The starting design is a 119-residue nanobody (VHH) directed at an EfeO-type cupredoxin-like domain-containing protein from an Actinomycetota bacterium. It has no well-defined position on the target. All structures and binding effects described here are computed rather than measured.

Target: MFFVATRATLNISSTAFDKSRIVIARNGVLTIRNADRKPYVLTIGATPLTVRAKSSASLRLPQKGTFSIVCAKWPSLVATVVVK

Starting design: QVQLQESGGGLVQSGGSLRLSCAASRNISGFYFMGWYRQAPGNQRELVASITSSGSTSYVDSVKGRFTISRDIAENTVYLQMNSLNPEDTAVYYCKGIIIRNGEVVKYWGKGTQVTVSS

Predicted complex (target, then binder):
Amino acid sequence: MFFVATRATLNISSTAFDKSRIVIARNGVLTIRNADRKPYVLTIGATPLTVRAKSSASLRLPQKGTFSIVCAKWPSLVATVVVK
Amino acid sequence: QVQLQESGGGLVQSGGSLRLSCAASRNISGFYFMGWYRQAPGNQRELVASITSSGSTSYVDSVKGRFTISRDIAENTVYLQMNSLNPEDTAVYYCKGIIIRNGEVVKYWGKGTQVTVSS
Repeated sequence: MFFVATRATLNISSTAFDKSRIVIARNGVLTIRNADRKPYVLTIGATPLTVRAKSSASLRLPQKGTFSIVCAKWPSLVATVVVK
Repeated sequence: QVQLQESGGGLVQSGGSLRLSCAASRNISGFYFMGWYRQAPGNQRELVASITSSGSTSYVDSVKGRFTISRDIAENTVYLQMNSLNPEDTAVYYCKGIIIRNGEVVKYWGKGTQVTVSS
């Protein structure tokens, strides 16, 4: 448990994440990198995060738990983050 | 676990119609996402149409106005009505389902059904 990463990255290409599941420490920083030419508005648990085209965005995850990462406009763009 | 089985593929002339079915082995009202993908030879698999648990639908631009995704919860089946077909629609069509349980994402694929559109 004490060796869980405090930073983690998910990459988007072709309207899909490179991983379906990622693990991060409580208060860790999750970075979403968007290689696509369109922006995405994601919801991570209950928190929105906008990732512009060809850009990145980050979010600190303060609560332990298992949270979905979803995109209402592109529901195929979906993953799980586990905060330990 | 969940089994998805596609049917309804076949050979059709340009301008024709086909209706694909994706039968699920469990209640489809619990799916976060169900969608149709297609893969032509030499291409990557691409999303064609999707429907969410709330009934919201989405389509890629190349099929808008010609294809309609729908579902019948009582039959545990998702449909793709394909009208005004052209040879560029020729592909293997796959059904995909996604369930989210306690934040965990679980994905299921069918085995595919061939659609061939002749000129």

Residues are numbered sequentially along each chain, not by an antibody scheme. Edits are always to the binder, and each variant is made from and compared with the baseline, the best design so far.

## Variant 1: Thr52Ile + Asn102Glu

The binder bearing Thr52Ile + Asn102Glu is predicted to engage the target less tightly than the baseline does. The edits make a CDR2 position more hydrophobic and add a negative charge to CDR3. Neither design has a reliable pose, so contacts cannot explain the result, and both edits are dropped.

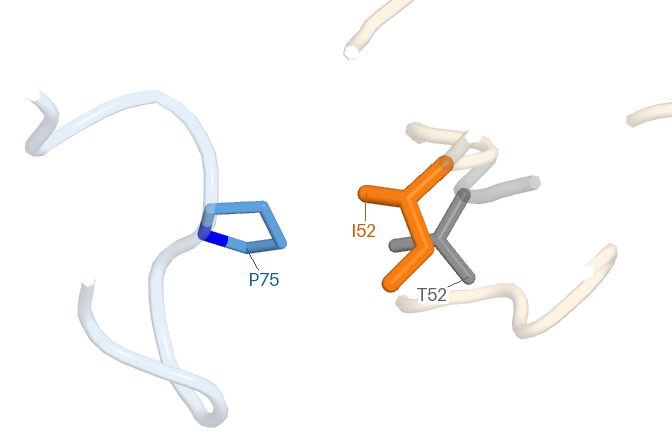
Thr52Ile with target Pro75; in the close-ups the old side chain is gray, the new one orange and the target's residues blue. Dashes in these pictures mark polar contacts in a single prediction; only those that persist from model to model count as bonds in the text.

## Variant 2: Ser50Ile + Asn102Ser

With Ser50Ile + Asn102Ser, the binder may well bind less avidly, going by the prediction. A branched hydrocarbon replaces a small hydroxyl side chain in CDR2, while CDR3 position 102 gets shorter but stays polar. The binder still finds no settled position, leaving the cause unclear. The baseline stands.

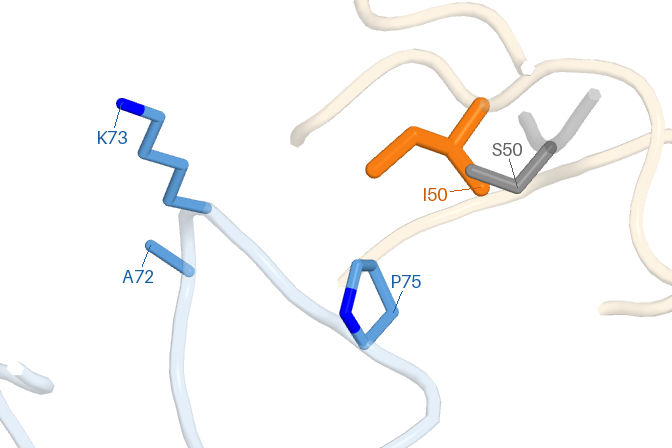
Ser50Ile with target Ala72, Lys73 and Pro75.

## Variant 3: Val105Asn

Introduce Val105Asn and what you get is a predicted decline in binding. This CDR3 edit trades a hydrophobic, strand-favoring residue for a polar amide. Either property could matter, but there are no dependable contacts to decide between them. Val105 stays.

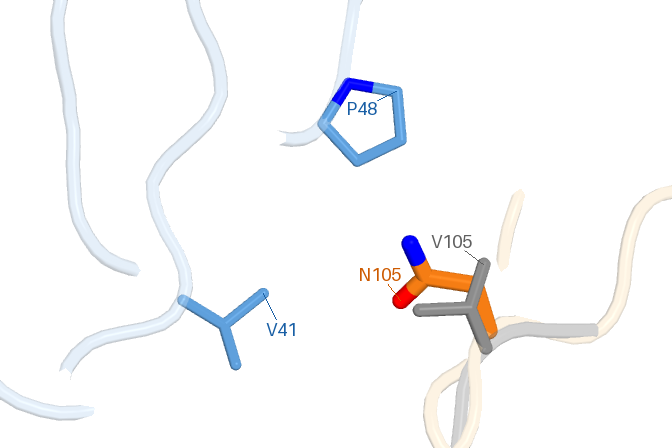
Val105Asn with target Val41 and Pro48, the old binder laid onto the new pose.

## Variant 4: Gly103Asn + Lys107Gln

The binder bearing Gly103Asn + Lys107Gln is predicted to engage the target more tightly than the baseline does. A defined pose now appears. In CDR3, Asn103 makes a backbone-to-backbone hydrogen bond with Ser68 on a target strand, and Gln107 grazes target Ser20 and Val78.

Removing the lysine's charge may ease the approach to a target rich in basic residues, although the two edits cannot be separated here. Both go into the baseline.

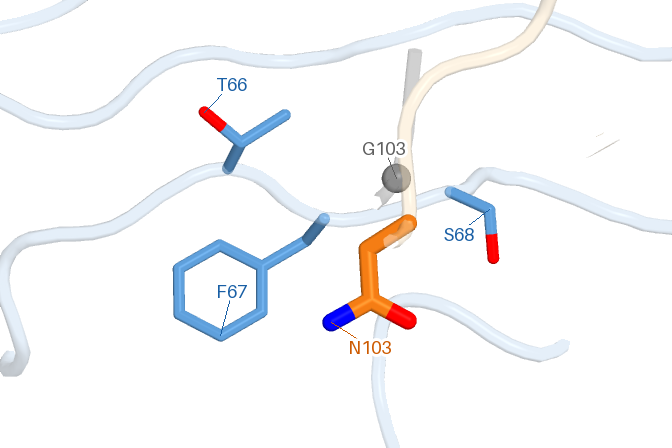
Gly103Asn with target Thr66, Phe67 and Ser68.

## Variant 5: Ile98Leu + Ile100Asn

With Ile98Leu + Ile100Asn, the binder is expected to bind far less avidly. In the baseline's CDR3, Ile98 rests against target Val78, and Ile100 lightly brushes target Ser68 and Val70. The variant has no reliable pose. Changing the shape of one hydrophobic side chain and making the other polar may weaken the cover over these two valines. Both isoleucines stay.

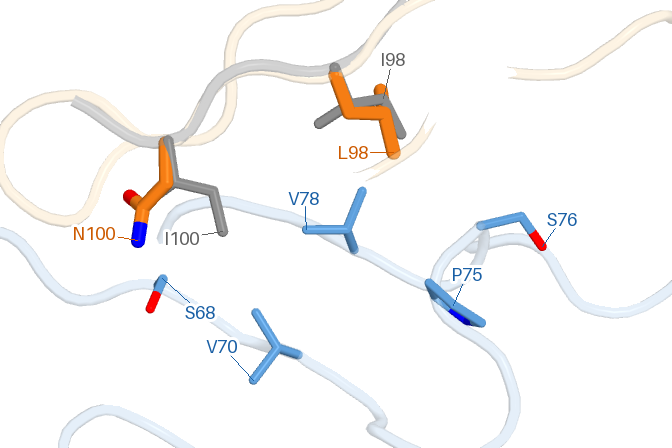
Ile98Leu + Ile100Asn with target Ser68, Val70, Pro75, Ser76 and Val78, the variant laid onto the earlier design's pose.

## Variant 6: Tyr32Gln + Asn103Ala

Introduce Tyr32Gln + Asn103Ala and the prediction is a steep decline in binding. Before the edits, Tyr32 in CDR1 lies against target Pro75 and Asn103 bonds to the backbone of target Ser68. Afterward the pose is uncertain. Aromatic rings stack well on proline, which glutamine cannot imitate, but the alanine could equally be responsible. Neither edit is kept.

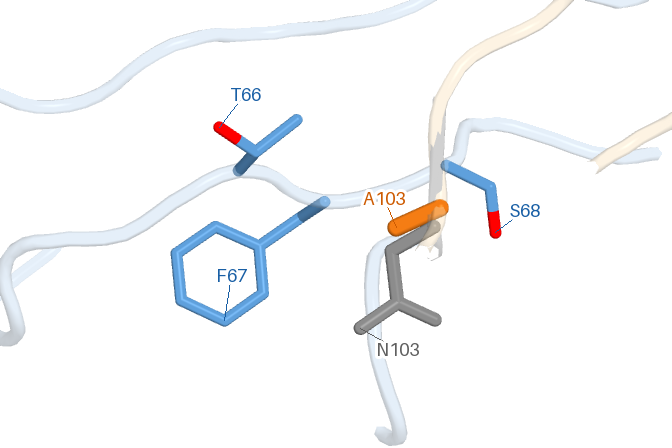
Asn103Ala with target Thr66, Phe67 and Ser68.

## Variant 7: Tyr32Ile + Val105Phe

The binder bearing Tyr32Ile + Val105Phe is predicted to engage the target much less tightly than the baseline does. Val105 normally nestles against target Ser68, Val78 and Ala79 and hydrogen-bonds through its backbone to target Thr80. The variant loses its defined pose. Phenylalanine may be too large for that close approach, and Tyr32Ile also removes the ring beside target Pro75. The baseline is unchanged.

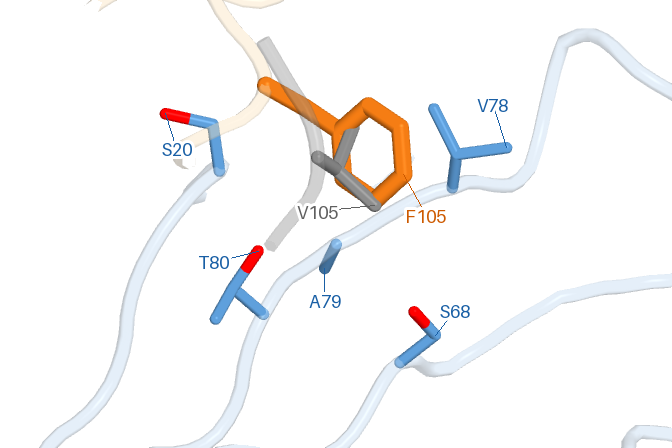
Val105Phe with target Ser20, Ser68, Val78, Ala79 and Thr80.

## Variant 8: Asn103Tyr

With Asn103Tyr, the modelled binder binds far less avidly. This edit alone is enough to unsettle the pose. Since the hydrogen bond from position 103 to target Ser68 uses only backbone atoms, the side chain may act through loop shape. Asparagine readily takes turn conformations that are less comfortable for tyrosine or alanine. Asn103 is retained.

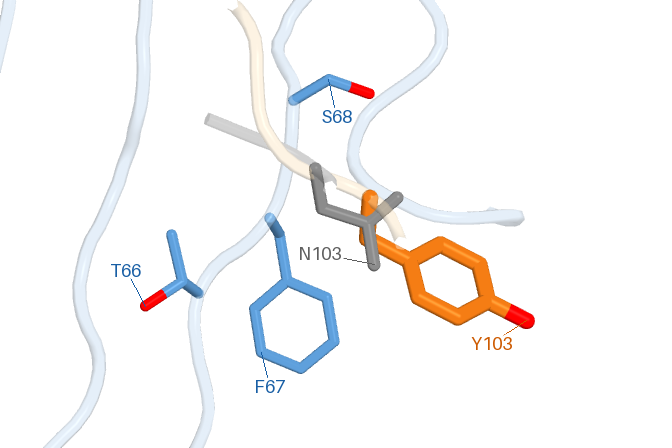
Asn103Tyr with target Thr66, Phe67 and Ser68.

## Variant 9: Val106Ser

Introduce Val106Ser and what you get is a predicted improvement in binding. This CDR3 position makes no steady contact with the target as either valine or serine. Elsewhere, binder Ile98 gains a contact with target Ser76. The benefit is presumably indirect, perhaps because a small polar residue lets the loop settle differently. Ser106 joins the baseline.

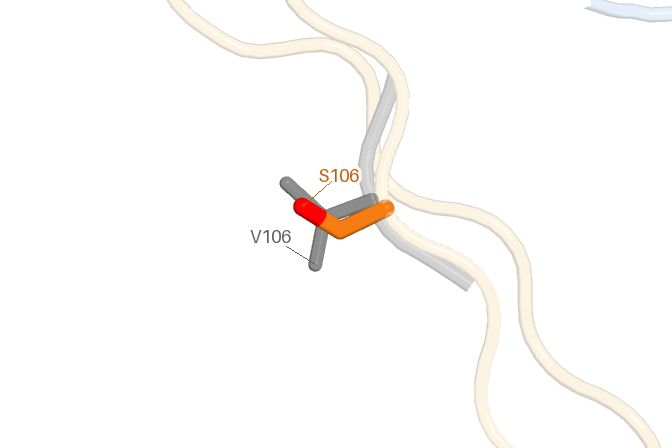
Val106Ser, with no target residue close enough to be drawn.

## Variant 10: Phe33Tyr + Glu104Val

The binder bearing Phe33Tyr + Glu104Val is predicted to engage the target far less tightly than the baseline does. Phe33 in CDR1 had rested on target Pro75 and Ser76, and Glu104 in CDR3 had formed a salt bridge with target Arg21. No dependable pose remains. Valine cannot pair with arginine, which is a plausible cause, though the added hydroxyl at position 33 may contribute. Both edits are dropped.

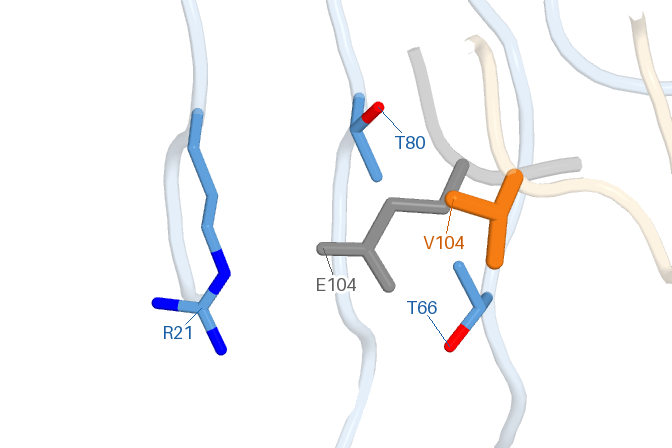
Glu104Val with target Arg21, Thr66 and Thr80.

## Variant 11: Tyr32Asn + Glu104Met

With Tyr32Asn + Glu104Met, the binder is expected to bind much less avidly. The baseline's Tyr32 touches target Pro75 and Val78, while Glu104 pairs with target Arg21. Asparagine offers little hydrophobic surface, and methionine has glutamate's reach without its charge. Either change could account for the loss of a defined pose, and neither is carried forward.

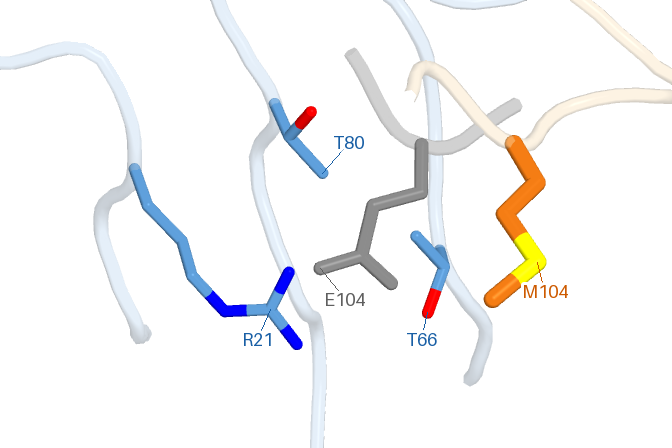
Glu104Met with target Arg21, Thr66 and Thr80.

## Variant 12: Asn102Gly

Introduce Asn102Gly and predicted binding falls sharply. Asn102 only skims target Thr66, so that contact hardly explains why the whole pose becomes uncertain. The asparagine may instead help shape the CDR3 turn, which would fit the earlier declines in variants carrying glutamate or serine here. Asn102 stays.

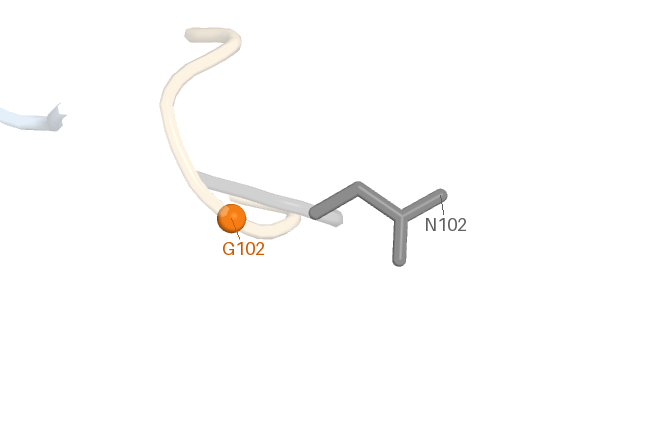
Asn102Gly in the variant laid onto the earlier design's pose, with no target residue close enough to be drawn.

## Variant 13: Tyr32Phe + Ile98Pro

The binder bearing Tyr32Phe + Ile98Pro is predicted to engage the target far less tightly than the baseline does. Tyr32 had covered target Pro75 and Val78, and Ile98 target Ser76 and Val78, but the variant cannot be placed reliably. Phenylalanine keeps the ring and loses only a hydroxyl. Proline restricts the backbone and removes an amide hydrogen, making it the likelier, though unproven, cause. The baseline stands.

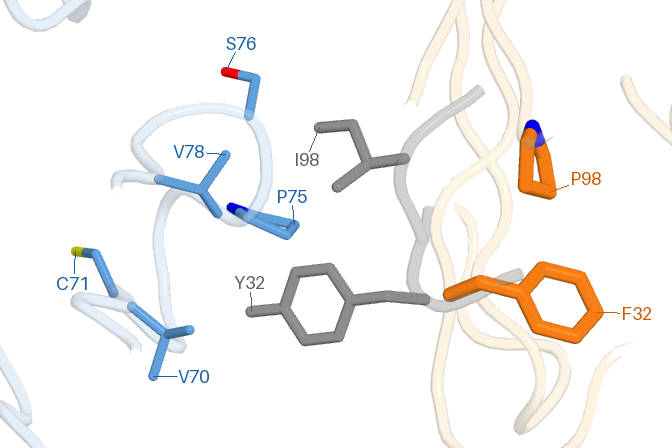
Tyr32Phe + Ile98Pro with target Val70, Cys71, Pro75, Ser76 and Val78, the variant laid onto the earlier design's pose.

## Variant 14: Phe33Tyr + Ile98Val

With Phe33Tyr + Ile98Val, the binder may well bind less avidly, according to the prediction. Tyr33 keeps the phenylalanine's contacts with target Pro75 and Ser76, while the shorter Val98 still reaches target Val78 but no longer Ser76.

Binder Leu47 now meets target Ser76, and binder Ser58 touches target Trp74 and hydrogen-bonds to the backbone of target Lys73. However, the backbone bond between binder Asn103 and target Ser68 disappears. The added contacts seem not to make up for the losses along CDR3, and both edits are dropped.

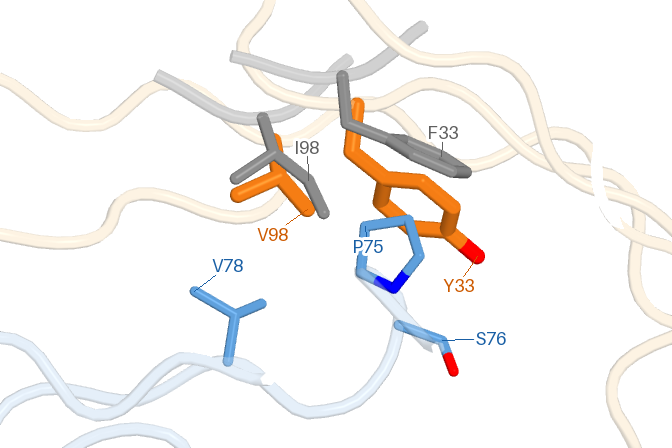
Phe33Tyr + Ile98Val with target Pro75, Ser76 and Val78.

## Variant 15: Thr52Ile + Asn103Gly

Introduce Thr52Ile + Asn103Gly and what you get is a large predicted improvement in binding. Position 52 touches target Pro75 before and after, with isoleucine offering the more hydrophobic surface. In this baseline, Asn103 lies against target Thr66 and Phe67 and hydrogen-bonds to the Thr66 backbone. Glycine gives up those contacts but keeps the backbone bond to target Ser68.

Binder Glu104 gains a contact with target Thr66 and Val105 one with target Ser68, while Ile98 leaves target Ser76. Glycine, like asparagine, suits tight turns and may let CDR3 sit closer. Neither edit can be credited alone, and Thr52Ile was also part of the unfavorable first variant. Both enter the baseline.

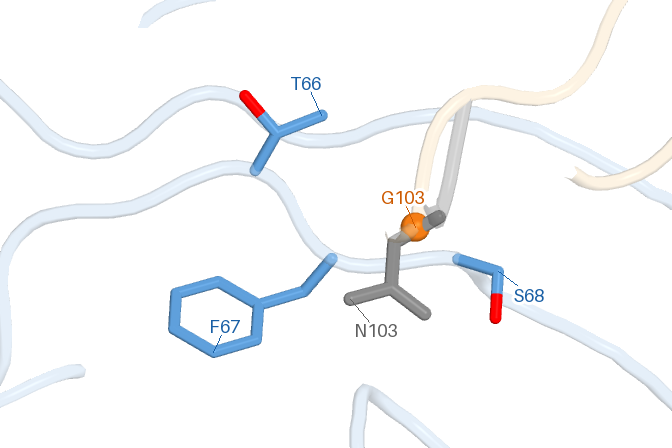
Asn103Gly with target Thr66, Phe67 and Ser68.

## Variant 16: Phe33Thr + Ile98Trp

The binder bearing Phe33Thr + Ile98Trp is predicted to engage the target much less tightly than the baseline does. Its pose is different. Position 33 moves from target Pro75 and Ser76 to Ala46, and position 98 from target Val78 to Ala46, Thr47 and Pro48. Losing one aromatic ring and adding a larger one elsewhere probably spoils the fit to the earlier patch. Neither edit is kept.

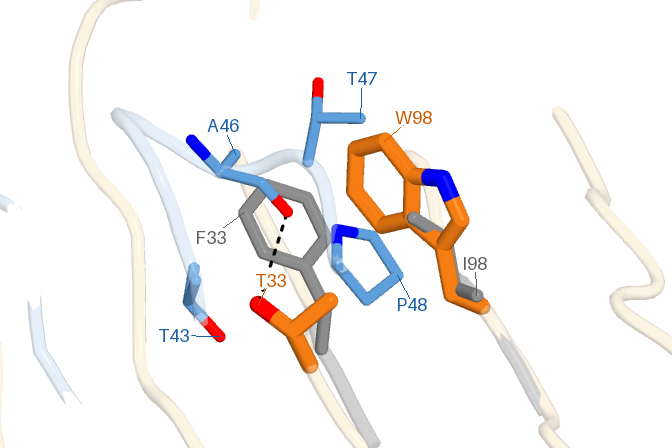
Phe33Thr + Ile98Trp with target Thr43, Ala46, Thr47 and Pro48, the old binder laid onto the new pose.

## What the target wants

The best design overall is variant 15, which has a confidently modelled interface and far better predicted binding than the start. Because position 103 returns to glycine, its net edits are Thr52Ile + Val106Ser + Lys107Gln.

Final design: QVQLQESGGGLVQSGGSLRLSCAASRNISGFYFMGWYRQAPGNQRELVASIISSGSTSYVDSVKGRFTISRDIAENTVYLQMNSLNPEDTAVYYCKGIIIRNGEVSQYWGKGTQVTVSS

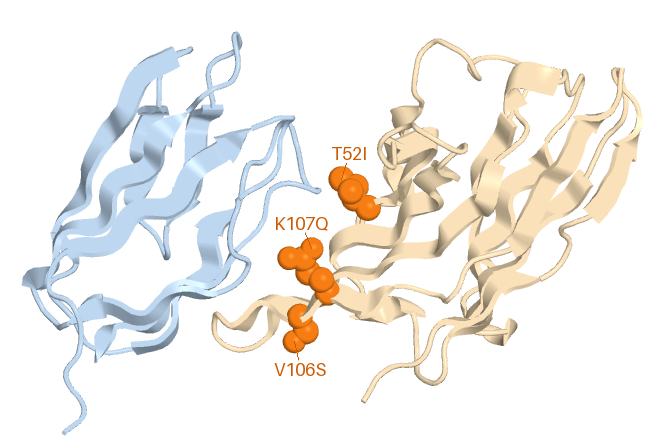
The whole final complex, with the target pale blue, the binder pale orange and the side chains that differ from the start as orange spheres.

The predictions favor hydrophobic cover around target Pro75 and Val78. Binder Tyr32, Phe33 and Ile52 gather around the proline, with Tyr32 also reaching target Val70 and Phe33 target Ser76. Binder Ile98 and the uncharged Gln107 rest against Val78.

They also favor a CDR3 that lies close along the target's strands. That means a turn-friendly residue at 103, glycine in the best design, bonding through its backbone to target Ser68. It means an acidic residue at 104 to pair with target Arg21, and a compact hydrophobic one at 105, fitting against target Ser68, Val78 and Ala79 while its backbone bonds to Thr80. Asn102 and Ser106 appear to help indirectly.

The clearest things to avoid are glycine at 102, tyrosine at 103 and asparagine at 105, each of which lowers predicted binding by itself. Replacing Tyr32, Phe33, Ile98 or Glu104 also looks unfavorable, although that evidence comes entirely from paired edits.